# Fitting a minibinder to a helical surface of Sec6

This site on the exocyst complex component Sec6, from flowering plants (Mesangiospermae), mixes aromatic and aliphatic side chains with charged ones along its helices. Covering it poses a chemical problem: burying nonpolar surface is favorable, but stripping water from a charge is costly unless a partner takes the water's place.

Target sequence: MEAFLEETVVVYVDHFMTQKNYINEDTIERMRLDEEAIMDLFNKYISAFKVENRIRIMSDLRELASAESLDAFTLVYTRILEHQPDCPPDVVEKIIGLREGIPREDAKEVVQECKEIYESSLVRGNPPKKGFVFSRVKSLSASERYI

Starting design, a 67-residue minibinder: SSEEVEDPDIPPALARRALRAVRRFLKDPDDPEALEALLDVFRDGMEAGKHKFLSFIARLMAAELAQ

Here is the predicted structure of the unmutated complex.
């Protein structure tokens, strides 16, 4: 069961990074329901603490996708890096590009700030590749060019 | 039983494949081939744009375990 949970999260994130639909309230509600479904299933077999830790990236991506201010994007991205230091800024670029109503110049500013945050995290010696979610996501394997 | 779990947005062939993969996985959860078959179904459902496919898999597993 734990192996299935781990791989389920990787498959979920990979799909999220390859989908092309605009992010709207239905998208956010669907992500919330997916997290609920995982919790309802796996809590029967795995402790709630372990399940919550494994799916934290799913809720962080939902918070990133639903960010209501430009500062919220960088705040959530910084939090993602605390738990998934292999998360490239391409994730933020993808999500913000699928949002409606964000001026193009504001989007570029946020993405540039996240690139700087990511690069600063690498200088501090946190370049883990194995065991974290984003290095296991096939659609992002070429994104490591930021290193 | 588990065959009563349905979603009108999920093609019957994909739903039937999901049930077989769930049954195989629950029979031997430590079998890497059973895990991969279940993950393959999950990937295919997500790629087909089935927005509730994870919830569907969860309902299939719950129904199968209740038997």
């Amino acid at each position: 069961m734990e192996a299935f949970l781990e791989e389920t999260v990787v498959v979920y994130v990979d799909h999220f990074m390859t989908q092309k639909n605009y992010i709207n309230e239905d998208t956010i509600e669907r992500m919330r329901l997916d997290e609920e479904a995982i919790m309802d299933l796996f809590n029967k077999y795995i402790s709630a603490f372990k399940v919550e830790n494994r799916i934290r990236i799913m809720s962080d991506l939902r918070e990133l996708a639903s960010a209501e201010s430009l500062d919220a994007f960088t705040l959530v991205y910084t939090r993602i890096l605390e738990h998934q230091p292999d998360c490239p800024p391409d994730v933020v670029e993808k999500i913000i590009g699928l949002r409606e109503g964000i001026p193009r110049e504001d989007a570029k500013e946020v993405v540039q700030e996240c690139k700087e945050i990511y690069e600063s995290s690498l200088v501090r010696g946190n370049p883990p590749k194995k065991g974290f979610v984003f290095s296991r996501v096939k659609s992002l394997s070429a994104s490591e060019r930021y290193i | 039983s588990s065959e009563e779990v349905e979603d009108p947005d999920i093609p019957p062939a994909l739903a039937r494949r999901a049930l077989r993969a769930v049954r195989r996985f629950l029979k031997d959860p430590d079998d890497p081939e059973a895990l991969e078959a279940l993950l393959d179904v999950f990937r295919d459902g997500m790629e087909a744009g089935k927005h509730k496919f994870l919830s569907f898999i969860a309902r299939l597993m719950a129904a199968e375990l209740a038997q």

Every statement about binding here rests on a predicted assessment of the interface, and the structures too are computed rather than measured. Each variant makes one swap in the working design, meaning the best binder so far.

## 1. Phe25 to Arg

Swapping Phe25 to Arg in the binder's first helix gives a poorer predicted binder than the starting design. An aromatic ring gives way to a flexible, positively charged side chain. Neither design can be placed reliably on the target, so contacts cannot explain the difference. Phe25 stays.

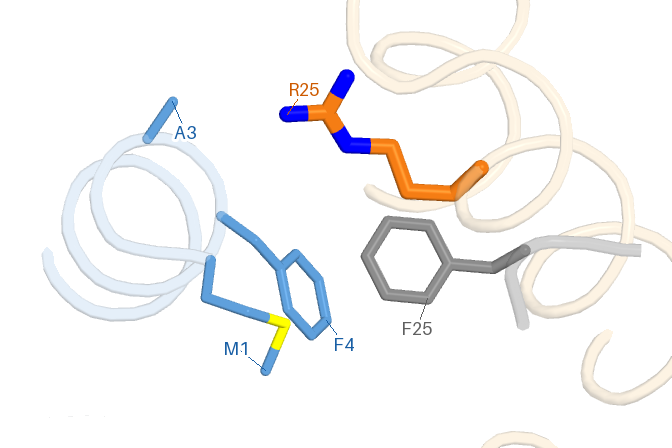
Phe25 to Arg, with the old side chain in gray, the new one in orange, and target Met1, Ala3 and Phe4 in blue. Throughout, dashed lines are the polar contacts of just the one model drawn; a bond that most other predictions lack is treated as absent in the text.

## 2. Phe25 to Lys

Phe25 to Lys also scores below the starting design, and the binding arrangement remains uncertain. Both charged replacements suggest that this position prefers something the ring offers, perhaps its flat, nonpolar face. The working design is unchanged.

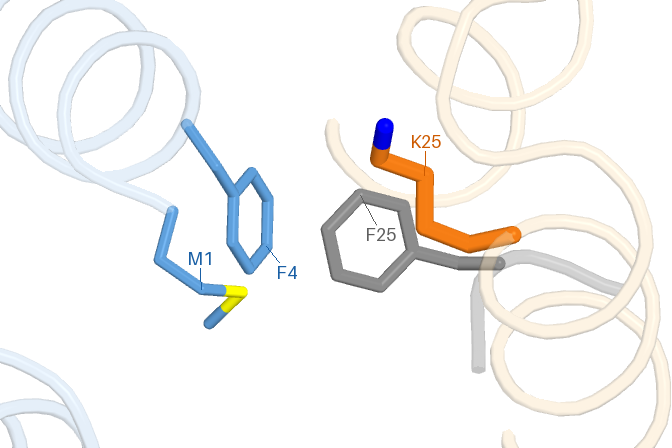
Phe25 to Lys, shown with target Met1 and Phe4.

## 3. Phe42 to Val

With Phe42 to Val, in the second helix, predicted affinity increases. The binder now takes up a well-defined position, with Val42 against target Phe4. The original ring may have been too bulky to let the surfaces meet, although there is no dependable earlier structure to compare. Val42 enters the working design.

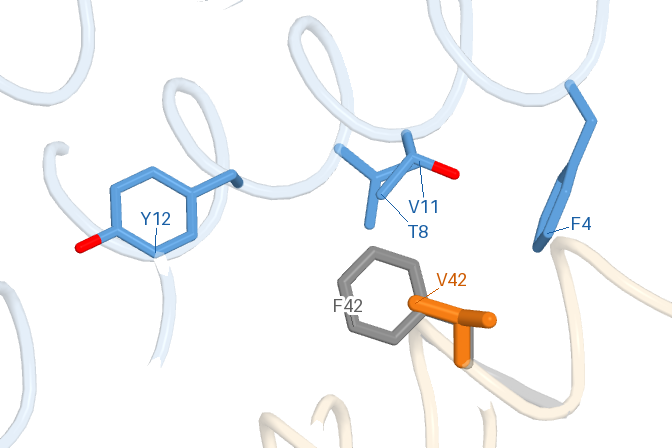
Phe42 to Val, shown with target Phe4, Thr8, Val11 and Tyr12.

## 4. Leu39 to Pro

Leu39 to Pro is predicted to be very harmful. The leucine lies against target Phe4 and Glu7, whereas the proline variant has no settled placement. Proline lacks the backbone NH needed for helical hydrogen bonding, so it probably distorts the second helix as well as removing packing surface. Leu39 is retained.

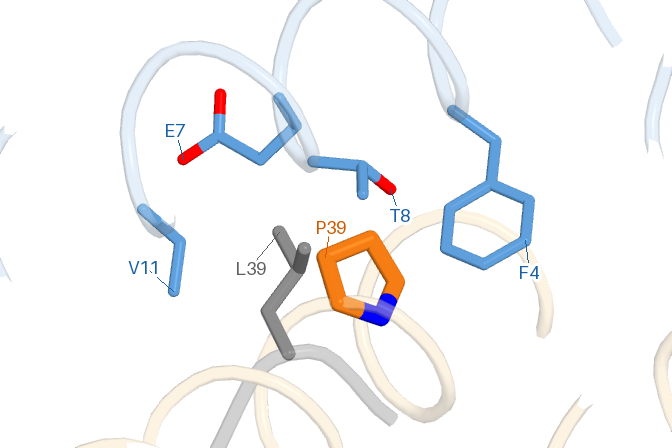
Leu39 to Pro, shown with target Phe4, Glu7, Thr8 and Val11.

## 5. Val42 to Ile

Changing Val42 to Ile leaves predicted binding about the same. Either side chain touches target Phe4, and binder Phe25 gains a contact with target Met1 without evident benefit. Position 42 seems to accept either compact, branched side chain more readily than a ring. The working design keeps Val42.

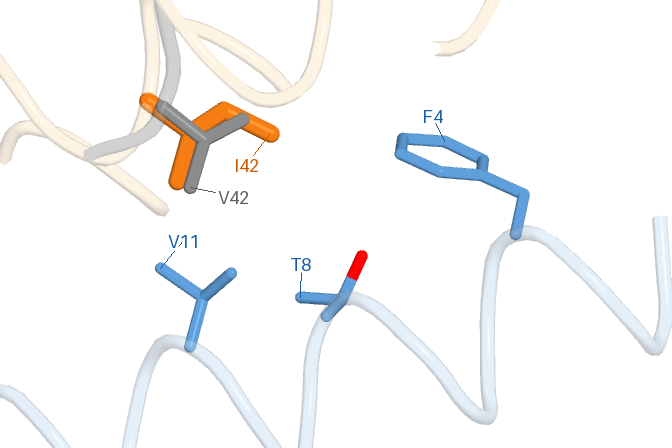
Val42 to Ile, shown with target Phe4, Thr8 and Val11.

## 6. Leu38 to Lys

Predicted binding is much weaker after Leu38 to Lys. This second-helix leucine rests on target Phe4, and with lysine the complex is no longer modelled reliably. A likely cause is the cost of burying a charge in nonpolar surroundings. The swap is dropped.

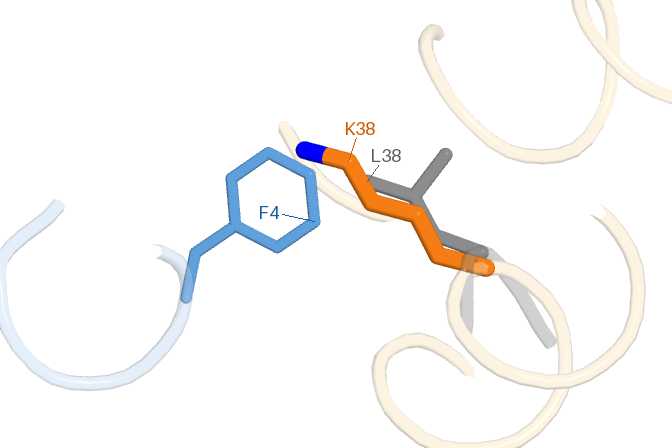
Leu38 to Lys, shown with target Phe4.

## 7. Met46 to Gln

Met46 to Gln makes a poorer predicted binder. Methionine reaches from the second helix to target Tyr12 and His15, while glutamine leaves the binder's position in doubt. The side chains are similar in length, which suggests that a polar amide suits these rings less well than a greasy thioether. Met46 stays.

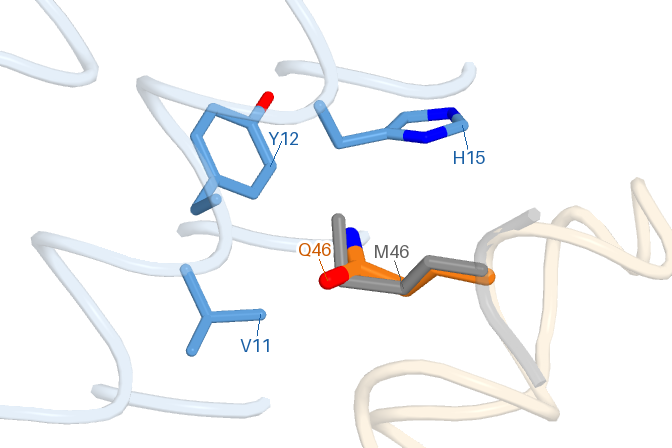
Met46 to Gln, shown with target Val11, Tyr12 and His15.

## 8. Leu38 to Ala

The Leu38 to Ala variant scores below the working design. Alanine still touches target Phe4, but its methyl group presumably fills the space less completely than leucine does. The penalty is milder than with lysine, and Leu38 is again kept.

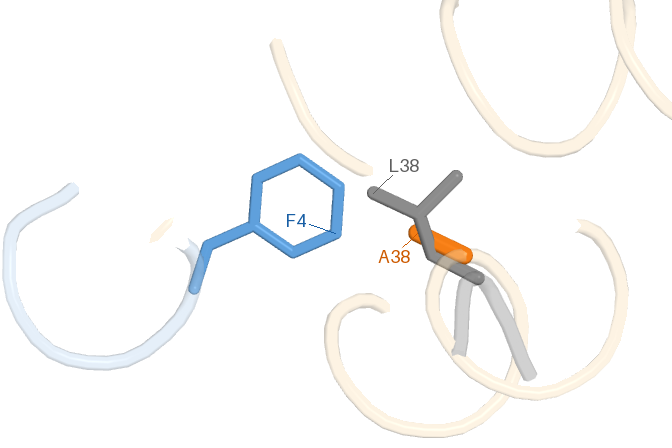
Leu38 to Ala, shown with target Phe4.

## 9. Phe25 to Ile

With Phe25 to Ile, predicted affinity decreases sharply. In the working design, Phe25 meets target Phe4, but the isoleucine variant finds no clear arrangement on the target. Hydrophobicity alone appears insufficient here, and the ring's reach or shape probably matters. Phe25 remains.

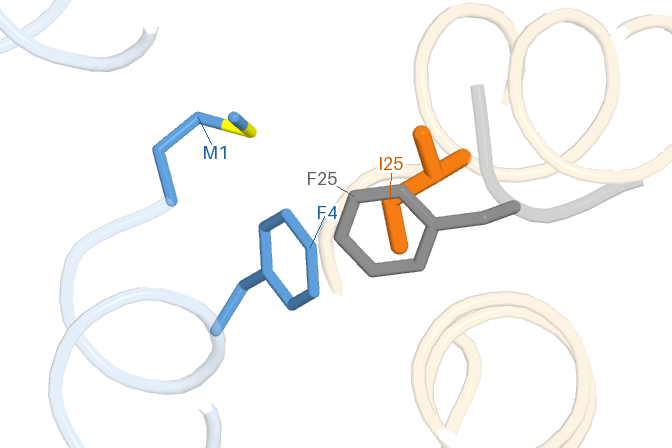
Phe25 to Ile, shown with target Met1 and Phe4.

## 10. Ala58 to Asp

Ala58 to Asp, in the third helix, gives a far better predicted binder. Aspartate preserves alanine's contact with target Leu41 and adds a salt bridge to target Lys44. Elsewhere, binder Phe25 picks up target Met1 and binder Leu35 picks up target Ala3, while binder Leu54 loses target Tyr12.

A charge pair made with a short side chain may account for the gain, together with the adjusted packing. Asp58 joins Val42 in the working design.

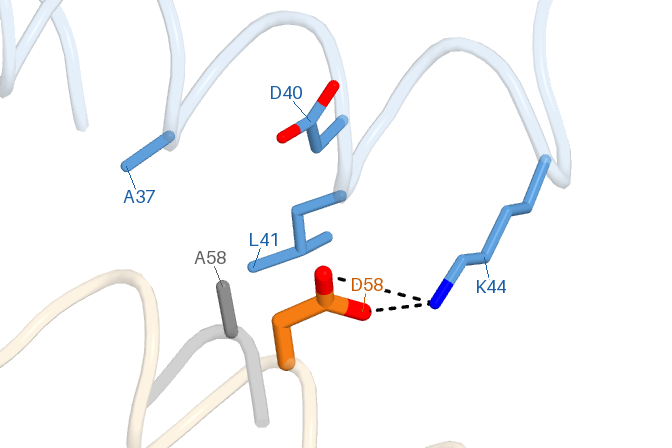
Ala58 to Asp, shown with target Ala37, Asp40, Leu41 and Lys44.

## 11. Leu38 to Phe

Leu38 to Phe scores far below the updated working design. Leucine's contact with target Phe4 gives way to an uncertain complex, perhaps because the rigid ring crowds its neighbors. Taken with lysine and alanine, this points to a space suited to a medium-sized nonpolar side chain. Leu38 stays.

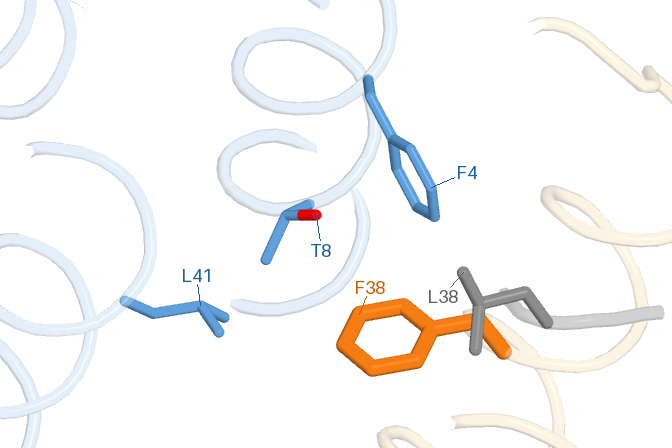
Leu38 to Phe, shown with target Phe4, Thr8 and Leu41.

## 12. Leu35 to Ile

Swapping Leu35 to Ile in the second helix is predicted to be very harmful. Leucine touches target Ala3 and Phe4, while isoleucine keeps only Phe4. Binder Val42 also loses target Phe4, and binder Leu65 loses target Tyr45. Moving the branch point closer to the backbone apparently disturbs packing well beyond this residue, so Leu35 is retained.

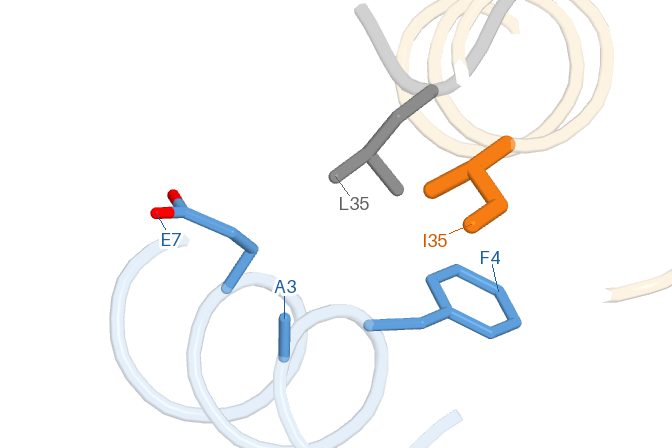
Leu35 to Ile, shown with target Ala3, Phe4 and Glu7.

## 13. Met61 to Tyr

Met61 to Tyr, in the third helix, makes predicted binding much weaker. Methionine sits against target Phe4, whereas tyrosine meets target Met1, Leu41 and Tyr45 instead. Binder Leu54 gains target Asp34, but binder Val42 loses target Phe4, and binder Asp58 presses against the similarly charged target Asp40.

The larger ring may shift the binder, trading good packing for charge repulsion. New contacts need not be favorable ones, and Met61 stays.

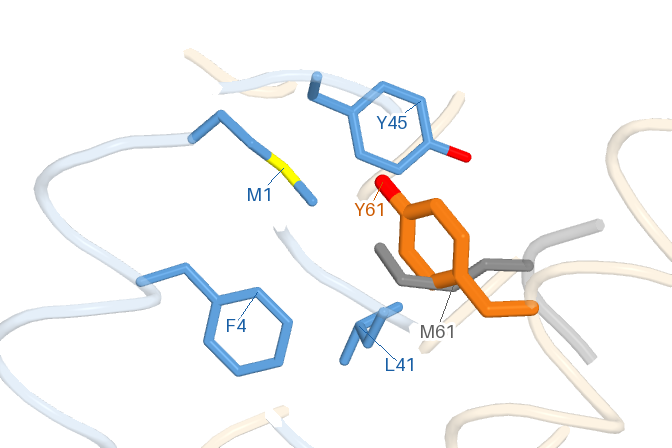
Met61 to Tyr, shown with target Met1, Phe4, Leu41 and Tyr45.

## 14. Phe25 to Val

Phe25 to Val yields a much poorer predicted binder. The ring spans target Met1 and Phe4, while valine makes no consistent contact with the target. Binder Leu35 also loses target Ala3, and binder Asp58 comes near the negative charge of target Asp40. As with the other swaps here, losing the broad aromatic surface is the likely problem. Phe25 is kept.

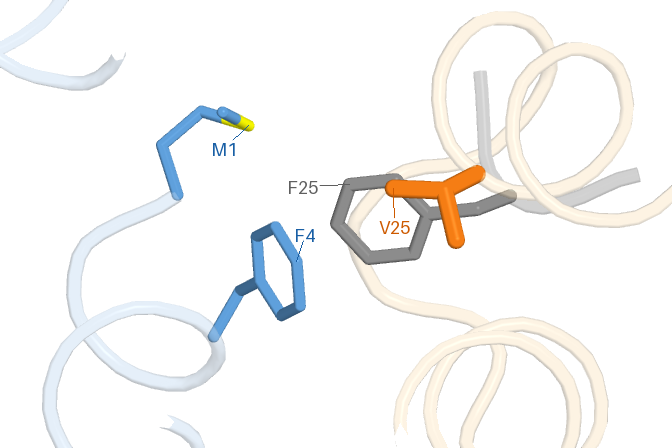
Phe25 to Val, shown with target Met1 and Phe4.

## 15. Asp58 to Glu

After Asp58 to Glu, predicted affinity decreases greatly. Both acids touch target Leu41 and form a salt bridge with target Lys44, so the contacts do not explain the loss. Glutamate's extra methylene might make the same pairing harder to hold. The working design keeps Asp58.

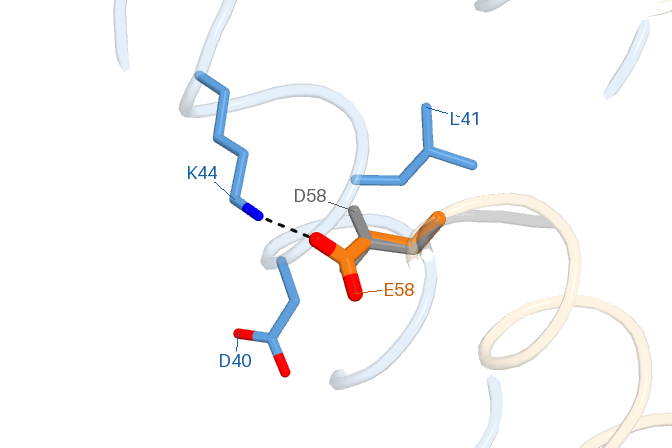
Asp58 to Glu, shown with target Asp40, Leu41 and Lys44.

## 16. Leu65 to Trp

Leu65 to Trp, near the end of the third helix, scores far below the working design. Leucine nestles against target Tyr45, which tryptophan only grazes. The bulky indole may be unable to adopt an orientation that fits as closely. Leu65 remains.

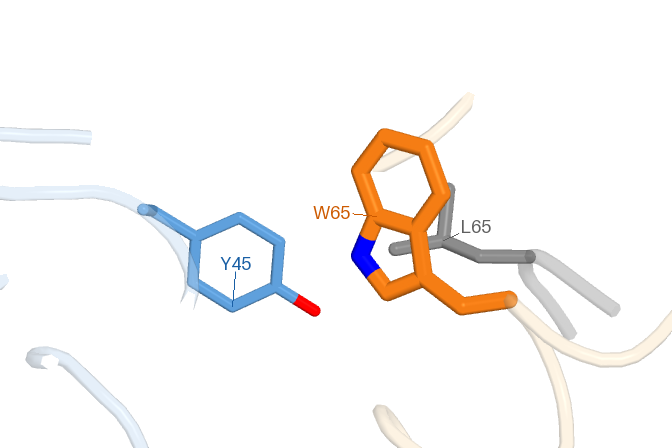
Leu65 to Trp, shown with target Tyr45.

## 17. Lys50 to Phe

Lys50 to Phe, in the third helix, is predicted to be very helpful. Lysine has no persistent partner on the target, while phenylalanine settles among target Thr8, Tyr12, Asp34 and Ile38. Binder His51 gains a hydrogen bond to target Asp34, and binder Leu54 gains packing against target Ala37 and Leu41.

The ring probably fills an unused hollow and helps seat this end of the helix. Phe50 is carried forward.

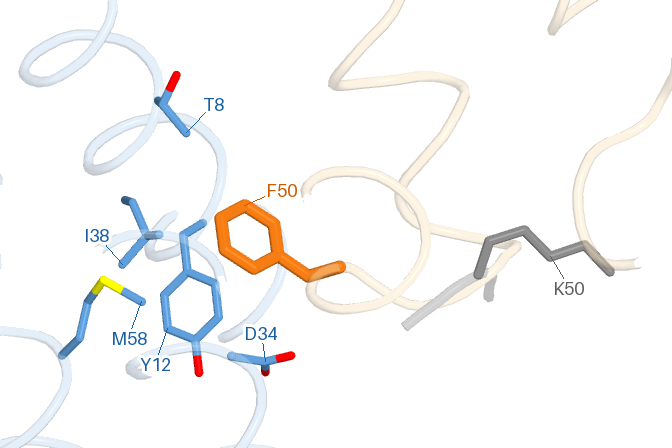
Lys50 to Phe, with the old binder laid onto the new pose, shown with target Thr8, Tyr12, Asp34, Ile38 and Met58.

## What this target wants from a binder

The best design combines Phe42 to Val, Ala58 to Asp and Lys50 to Phe. It is a far better predicted binder than the starting design, and its interface is modelled with confidence.

Final sequence: SSEEVEDPDIPPALARRALRAVRRFLKDPDDPEALEALLDVVRDGMEAGFHKFLSFIDRLMAAELAQ

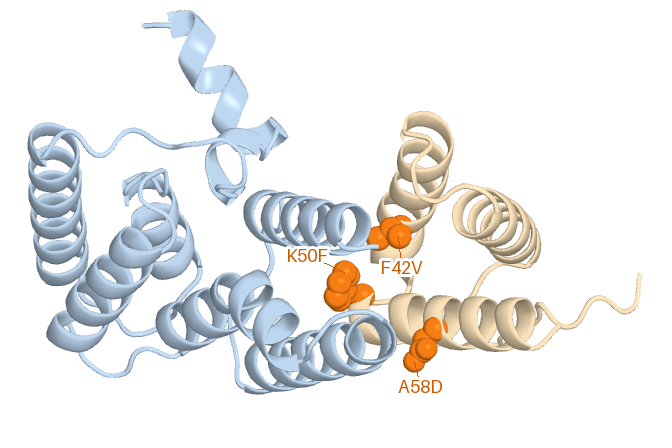
The whole final complex, with the target in pale blue, the binder in pale orange, and side chains that differ from the start as orange spheres.

The predictions favor a closely fitted nonpolar shell around target Phe4, built from binder Phe25, Leu35, Leu38, Leu39, Val42 and Met61. Among the side chains tried, that means an aromatic ring at 25, leucines at 35, 38 and 39, valine or isoleucine at 42, and a flexible methionine at 61. Farther along, binder Arg43 touches target Val11, and nonpolar binder Met46 covers target Val11, Tyr12 and His15.

On the binder's third helix, the predictions favor phenylalanine at 50, beside target Tyr12 and Ile38, and the short acid aspartate at 58, paired with target Lys44. Binder His51 hydrogen-bonds to target Asp34, binder Leu54 and Ile57 cover target Leu41, and binder Leu65 meets target Tyr45.

They disfavor positive charge at binder positions 25 and 38, a polar amide at 46, proline at 39, and aromatic bulk at 38, 42, 61 and 65. Smaller side chains at 25 and 38 also lower predicted affinity, and bringing binder Asp58 near target Asp40 may do the same. Even isoleucine at 35 and glutamate at 58 carry large predicted penalties, so side-chain shape and length deserve as much attention here as chemical class.